User: The target is an ASCH domain-containing protein from Cyclobacteriaceae.

Target sequence: MLLGFKKQFTGPILDGTKIFTIREKRKIEPKIGEKLHMYSGLRTKHTELISKEHTLTGIQTVNMLVSKSINRLKVVIYVDDSCLTETQLKMFIQSDGFENIEEFSDFWLEGIFYNKYGYRSIVKNNFVMYHWTGFRF

Starting minibinder: MKPYYIQVVVTTKSGIVLKEFETTEELDNLKVVLKSDNEFTVESVSGKKIAEYKVKGIKKVEFEEIEN

Predicted structure:
């Protein structure tokens, strides 16, 4: 399974901080035990191998809302149809290779403009977590 | 005078759905009324209908004010 990552995730992948990735569900899902070939800059001349040492160990479903206004940041994540608690959300964000909820939210809100109500938001349904450790929610 | 902007987060069998409305009603004076598994209204505590939404497979409806 070929996985492209933004360069910011190279360090977190290599040091074991980032232990899963969030992707749109494929029409044909990968098999458990399939090798993960992780690259940065995949569509550029500067494509770099991150790691080939991991295998797919699990898939969990994800539904996600990220909503940001000037005074408020809201993140709601469901994993396998269960809403993550505040503690689980912090763990999710760190385990996805982000330092904090603001960095996570800015990643997902990139290119999204404020609407007439004064907030930016995305909703991601039909997404999954691809795991390469034994960690689960 | 100045309207409140309300974000509605609807949890459904198929995922998350967002709705918005504006109102002069304060947040504490609003309530959700489920008409069916596929329809809800937001009403004032006095019974005035503020907004109405048809959304399939409703599991939960939450709303809060958006500060701008």

All structures and binding effects here are computed estimates, untested by experiment.

The first step pairs the binder mutations Q7L and G15K. Gln7 hydrogen-bonds to target Ser67, and loop residue Gly15 grazes target Asn63 and Asn125. Is predicted binding gained or reduced?

Model: Greatly reduced, so the starting design stays as the parent. The variant has no reliable modeled placement. Leucine cannot make the hydrogen bond, and lysine may crowd the loop, so either could be responsible.

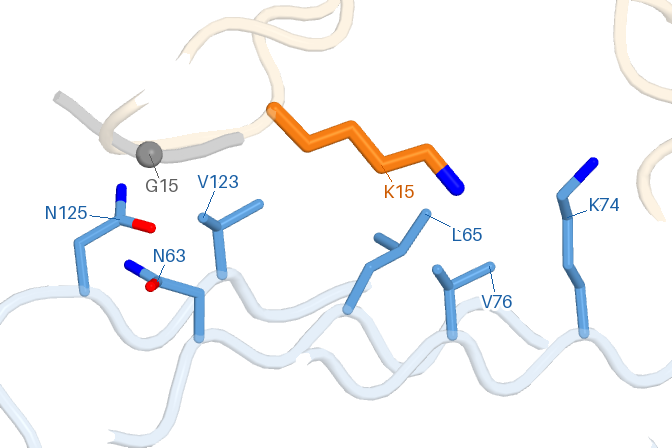
G15K is overlaid on the parent's pose near target Asn63 and Asn125, with the old residue gray, the new orange and the target's blue. Dashes in these pictures mark polar contacts in a single prediction; the text goes by what most predictions agree on, which may be fewer bonds.

User: Binder Glu20, on strand 2, lies against target Tyr117 and Tyr119 and hydrogen-bonds to the latter, while binder Glu65 brushes target Arg72. How would binding shift with E20L and E65K?

Model: It is predicted to weaken sharply, with no dependable bound arrangement. Leucine gives up the hydrogen bond, and lysine puts positive charge near an arginine; both plausibly hurt.

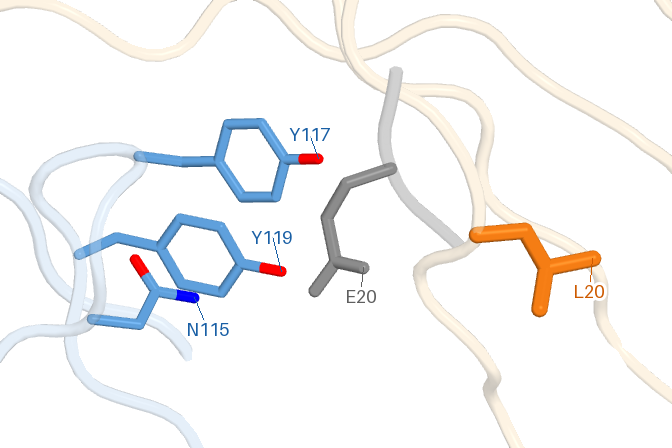
E20L is superimposed on the parent's pose beside target Asn115, Tyr117 and Tyr119.

User: On binder strand 6, Lys60 just reaches target Tyr78, as Glu65 does target Arg72. Is the K60D, E65Q variant stronger than the parent?

Model: No, it is predicted to be about equivalent and is not kept. Asp60 makes no consistent contact, and Gln65 still only skims Arg72. Both probably sit too far out to matter much here.

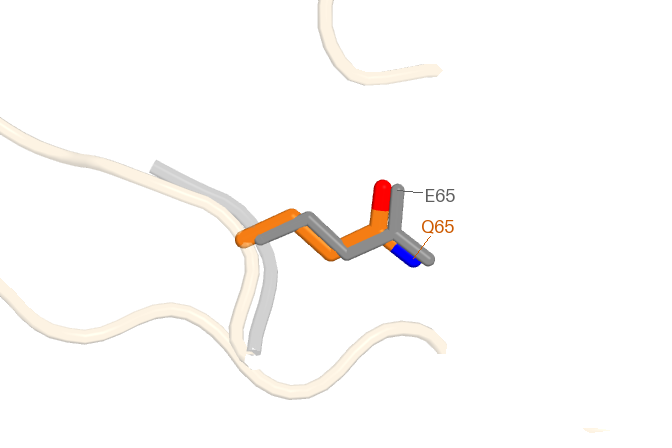
E65Q is shown with no target residue near enough to draw.

User: Binder Val9 rests on target Leu65, and the backbone of binder Glu67 hydrogen-bonds to target Ser69. True or false: V9S with E67Q would boost affinity.

Model: False; predicted affinity goes down, and the variant's placement is uncertain. Small, polar serine probably covers Leu65 poorly, though its effect cannot be separated from that of E67Q.

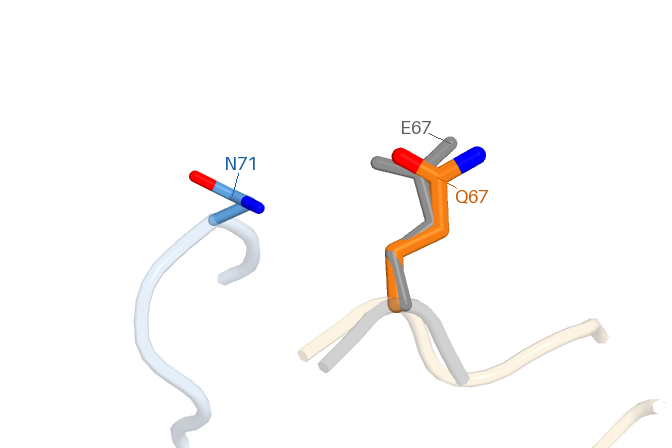
E67Q appears beside target Asn71.

User: On binder strand 1, Tyr5 contacts target Tyr117, while Thr11 touches and hydrogen-bonds to target Tyr78. Is Y5V with T11A a gain or a loss?

Model: A predicted gain, and this becomes the parent. Val5 still meets Tyr117, and Ala11 meets Tyr78 without the hydrogen bond. Binder Glu22 now reaches Tyr117, while binder Glu20 loses its packing against target Tyr119. Smaller side chains may seat the strand better against the tyrosines, but this step credits neither mutation alone.

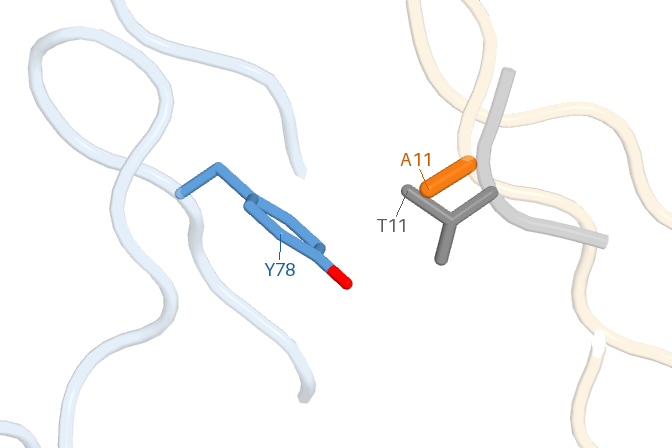
T11A is shown against target Tyr78.

User: Binder Gln7 bonds to target Ser67, and binder Glu20 touches target Tyr117 and bonds to Tyr119. Is binding gained or reduced with Q7H and E20W?

Model: Reduced, in the prediction. His7 keeps the Ser67 bond and adds contact with Tyr119, while Trp20 spreads over target Tyr117, Tyr119 and Ser121. The added contact may not repay the loss of glutamate's hydrogen bond or the cost of accommodating the rings.

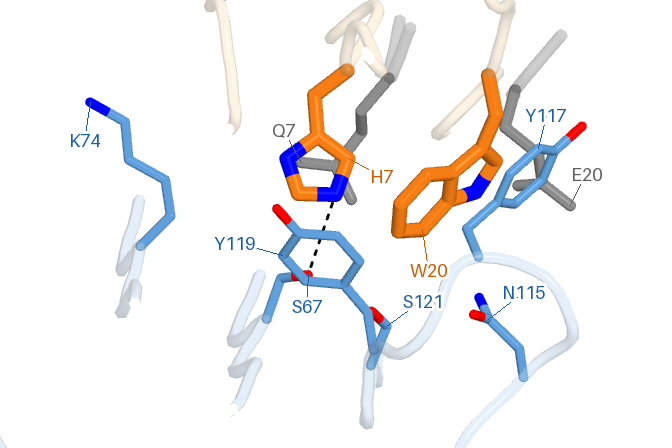
E20W and Q7H are shown among target Ser67, Tyr117, Tyr119 and Ser121.

User: Leu18, on binder strand 2, sits against target Leu65. How would binding shift with L18Y alone?

Model: It is expected to strengthen, and the mutation is carried forward. Tyr18 retains Leu65 and extends to target Ser121 and Val123. Binder Ile16 gives up Val123, and binder Asn68 gains target Gly118. A broad ring with a polar tip likely suits this mix of hydrophobic side chains and serine.

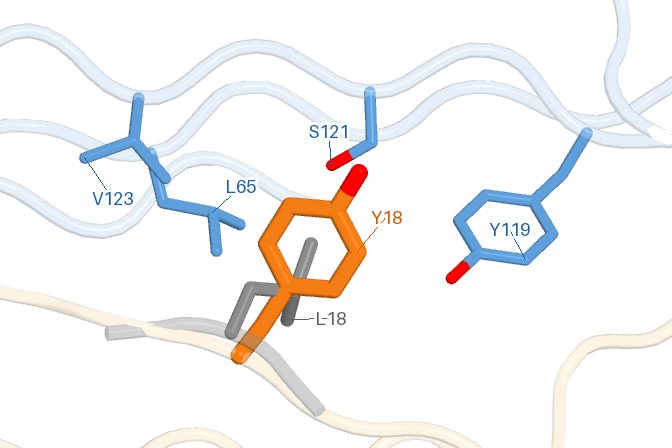
L18Y is shown with target Leu65, Tyr119, Ser121 and Val123.

User: Binder Tyr18 now spans target Leu65, Ser121 and Val123, and binder Glu67 has its backbone bond to target Ser69. Is the Y18I, E67I variant stronger than the parent?

Model: No, it is modeled as weaker. Ile18 keeps Leu65 and Val123 but misses Ser121, while Ile67 preserves the backbone bond. Binder Gln7 gains a bond to target Tyr119, and binder Ile16 regains Val123. These apparently do not offset losing the ring, the glutamate's charge, or both.

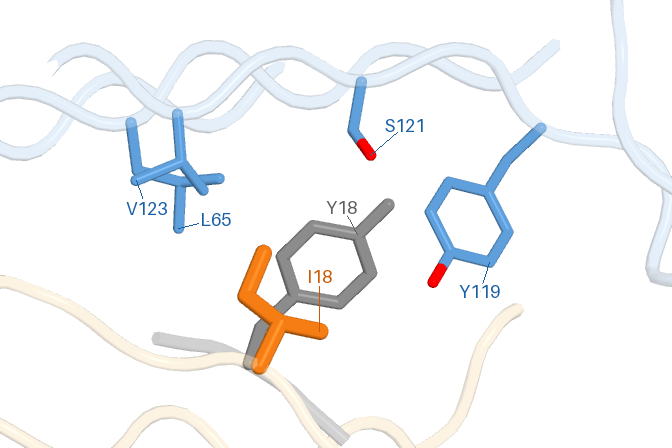
Y18I appears among target Leu65, Tyr119, Ser121 and Val123.

User: Binder Gln7 bonds to target Ser67, and binder Glu22 leans on target Tyr117. True or false: Q7H with E22Y would raise affinity.

Model: False; computed affinity falls steeply. His7 touches target Tyr119 but loses the Ser67 bond, and Tyr22 stays on Tyr117. Binder Tyr18 leaves target Val123 and bonds to Ser67, while binder Val5 and Ile66 lose Tyr117 and Tyr119, respectively. This suggests the pair disturbs the surrounding fit.

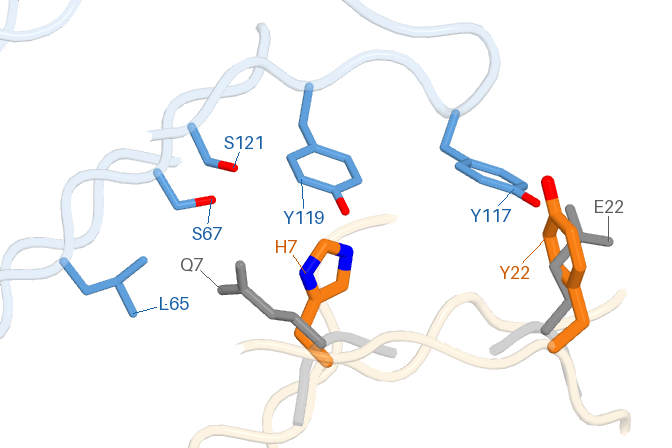
Q7H and E22Y are shown with target Ser67, Tyr117 and Tyr119.

User: Binder Ala11 rests against target Tyr78. Is the reversion A11T a gain or a loss?

Model: A predicted loss, although Thr11 keeps the contact and restores the hydrogen bond. This isolates a preference for alanine in this parent. The bond may not repay the cost of stripping water from threonine's hydroxyl or fitting its branched side chain.

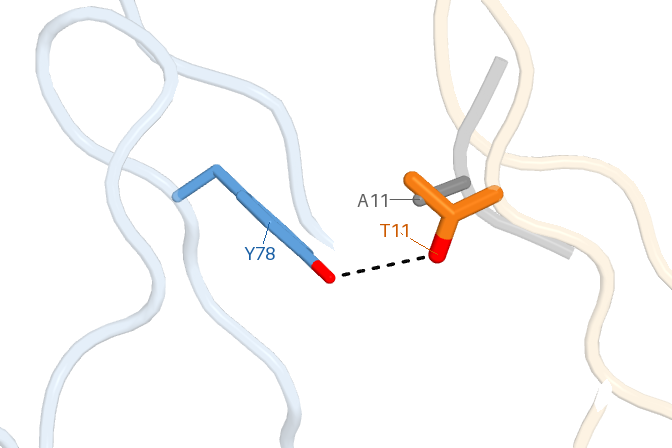
A11T is shown next to target Tyr78.

User: Binder Tyr18 covers target Leu65, Ser121 and Val123, and binder Lys59 grazes target Asp81. Is binding gained or reduced with Y18M and K59H?

Model: Reduced, as modeled. Met18 trades that patch for target Tyr119, and His59 has no lasting contact. Binder Ile16 recovers Val123, while binder Asn68 loses target Gly118. Losing the ring's coverage seems the likelier cause, though K59H may contribute.

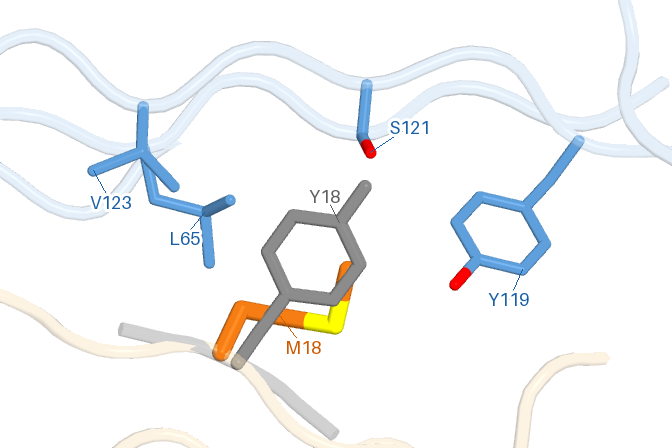
Y18M is drawn with target Leu65, Tyr119, Ser121 and Val123.

User: In this parent, Glu20 touches target Tyr117 and Tyr119 and bonds to the latter, which binder loop residue Ile66 also contacts. How would binding shift with E20Y and I66P?

Model: It is predicted to weaken greatly, leaving no trustworthy arrangement to inspect. Both mutations alter partners of Tyr119: tyrosine may crowd it, and proline may bend the loop away.

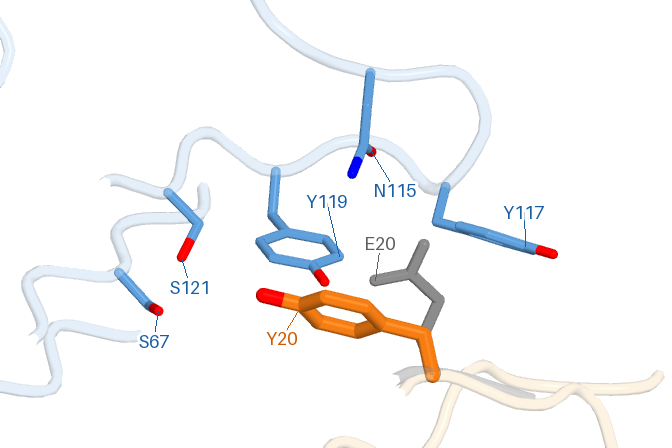
E20Y is overlaid on the parent's pose near target Tyr117, Tyr119 and Ser121.

User: Binder Lys59 only just reaches target Asp81. Is the K59R variant stronger than the parent?

Model: No, predicted binding is about equivalent, so the parent stays. Arg59 forms a salt bridge with Asp81, and binder Glu67 gains one with target Arg72. Such pairs may add little where water competes for the charges.

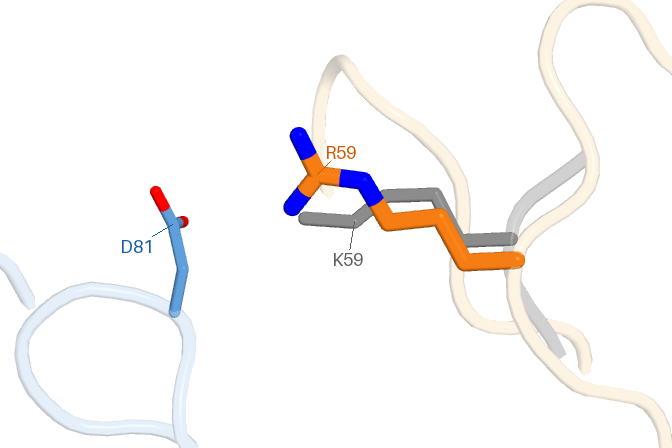
K59R is shown beside target Asp81.

User: Binder Gln7 bonds to target Ser67, and binder loop residue Ser14 brushes target Asn63 and Asn125. True or false: Q7R with S14W would boost affinity.

Model: False; predicted affinity drops sharply, and no convincing complex emerges. Arginine may be too long, or repelled by nearby target Lys74, and tryptophan may not fit the loop.

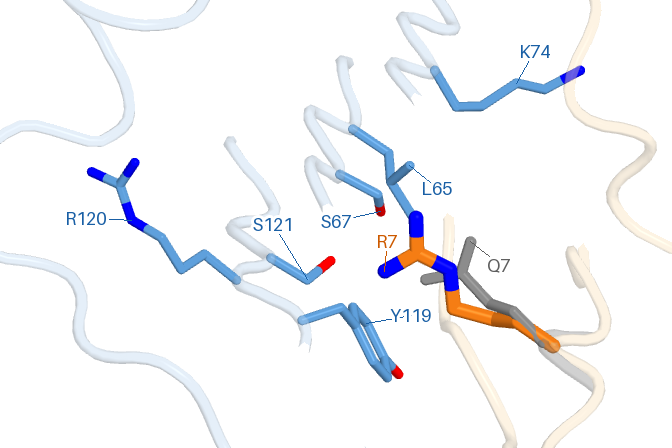
Q7R is superimposed on the parent's pose near target Ser67, Lys74, Tyr119 and Ser121.

User: Binder Val9 contacts target Leu65, while Glu64, on binder strand 6, lies against target Arg72 and Lys74 and forms salt bridges with both. Is V9I with E64F a gain or a loss?

Model: A large predicted gain, making this the parent. Ile9 reaches Lys74 as well as Leu65, and Phe64 lies across target Ser67, Arg72, Leu73 and Lys74. Binder Glu62 takes up a salt bridge to Lys74, and binder Gln7 touches and bonds to target Tyr119. Binder Glu22 and Asn68 lose contacts around target Tyr117 and Gly118.

Arginine and lysine have long hydrocarbon stems, so covering them may be worth more than pairing with their charged tips. The mutations arrive together, so their shares are unknown.

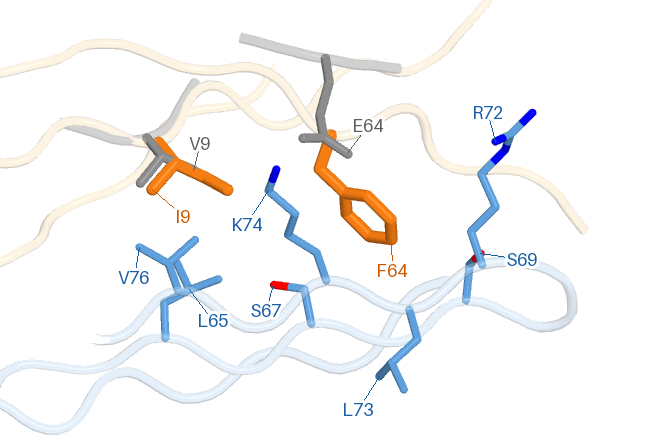
E64F and V9I are shown with target Leu65, Ser67, Arg72, Leu73 and Lys74.

User: Binder Lys60 skims target Tyr78 and Cys83. Is binding gained or reduced with K60R?

Model: Neither; it is essentially unchanged in the prediction, and lysine stays. Arg60 makes the same marginal contacts, consistent with a peripheral position.

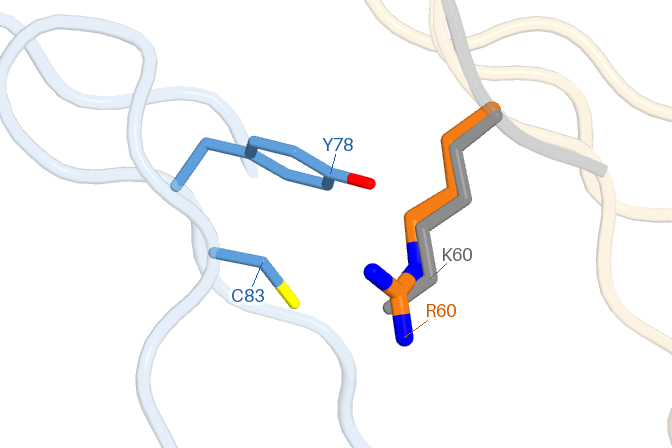
K60R appears near target Tyr78 and Cys83.

User: Binder Gln7 now hydrogen-bonds to target Ser67, Tyr119 and Ser121. Binder Glu67 bonds through its backbone to target Ser69 and Asn71 and forms a salt bridge with Arg72. How would binding shift with Q7K and E67I?

Model: It is predicted to weaken greatly. Lys7 still touches Tyr119 but bonds only to Ser67, and Ile67 merely rests on Arg72. Binder Ile9, Tyr18 and Phe64 lose target Lys74, Ser121 and Arg72, respectively. The lost polar links probably help hold that packing in place.

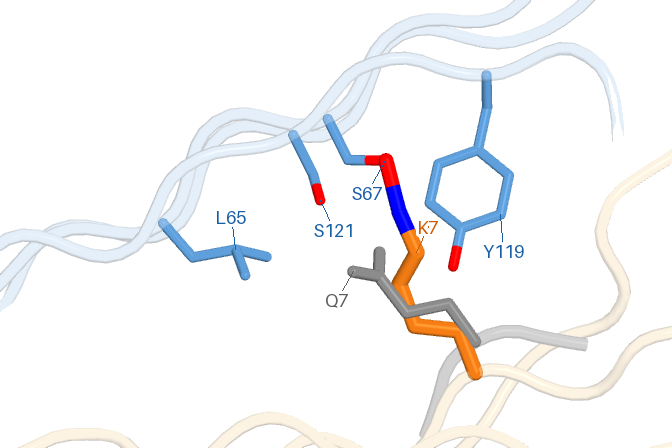
Q7K is shown with target Leu65, Ser67, Tyr119 and Ser121.

User: Which design comes out best overall?

Model: The one carrying Y5V, V9I, T11A, L18Y and E64F. It is predicted to bind far better than the start, with a confidently modeled interface.

Final sequence: MKPYVIQVIVATKSGIVYKEFETTEELDNLKVVLKSDNEFTVESVSGKKIAEYKVKGIKKVEFFEIEN

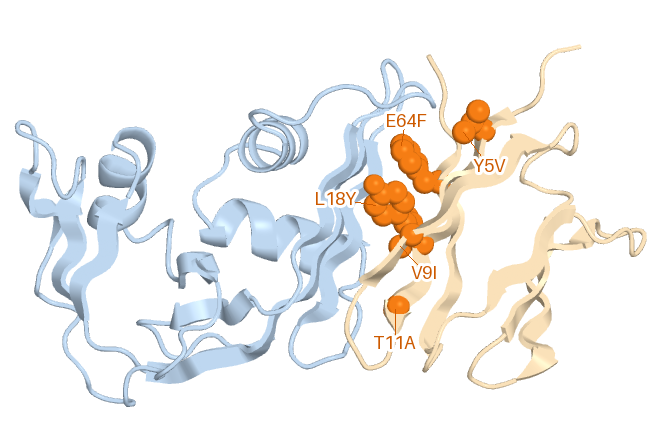
The final complex shows the target in pale blue and the binder in pale orange, with side chains changed from the start as orange spheres.

User: What does this target want from a binder?

Model: The predictions favor hydrophobic coverage of its exposed strands. Binder Ile9, Ile16 and Tyr18 gather around target Leu65, with the tyrosine ring extending to Ser121 and Val123, while binder Phe64 covers target Arg72 through Lys74. Small Ala11 suits target Tyr78, and compact Val5 suffices against target Tyr117. Single mutations support Tyr18 and Ala11; Val5, Ile9 and Phe64 are supported only in pairs.

They also favor keeping the binder's polar links: Gln7 to target Ser67, Tyr119 and Ser121, Glu20 to Tyr119, and Glu62 and Glu67 to target Lys74 and Arg72, respectively.

They disfavor threonine at binder position 11. They also argue against replacing Gln7, Tyr18, Glu20 or Glu67, or placing serine at 9 or proline at 66, although those warnings come from paired mutations. Swapping lysine for arginine at peripheral positions 59 and 60 offers little predicted benefit.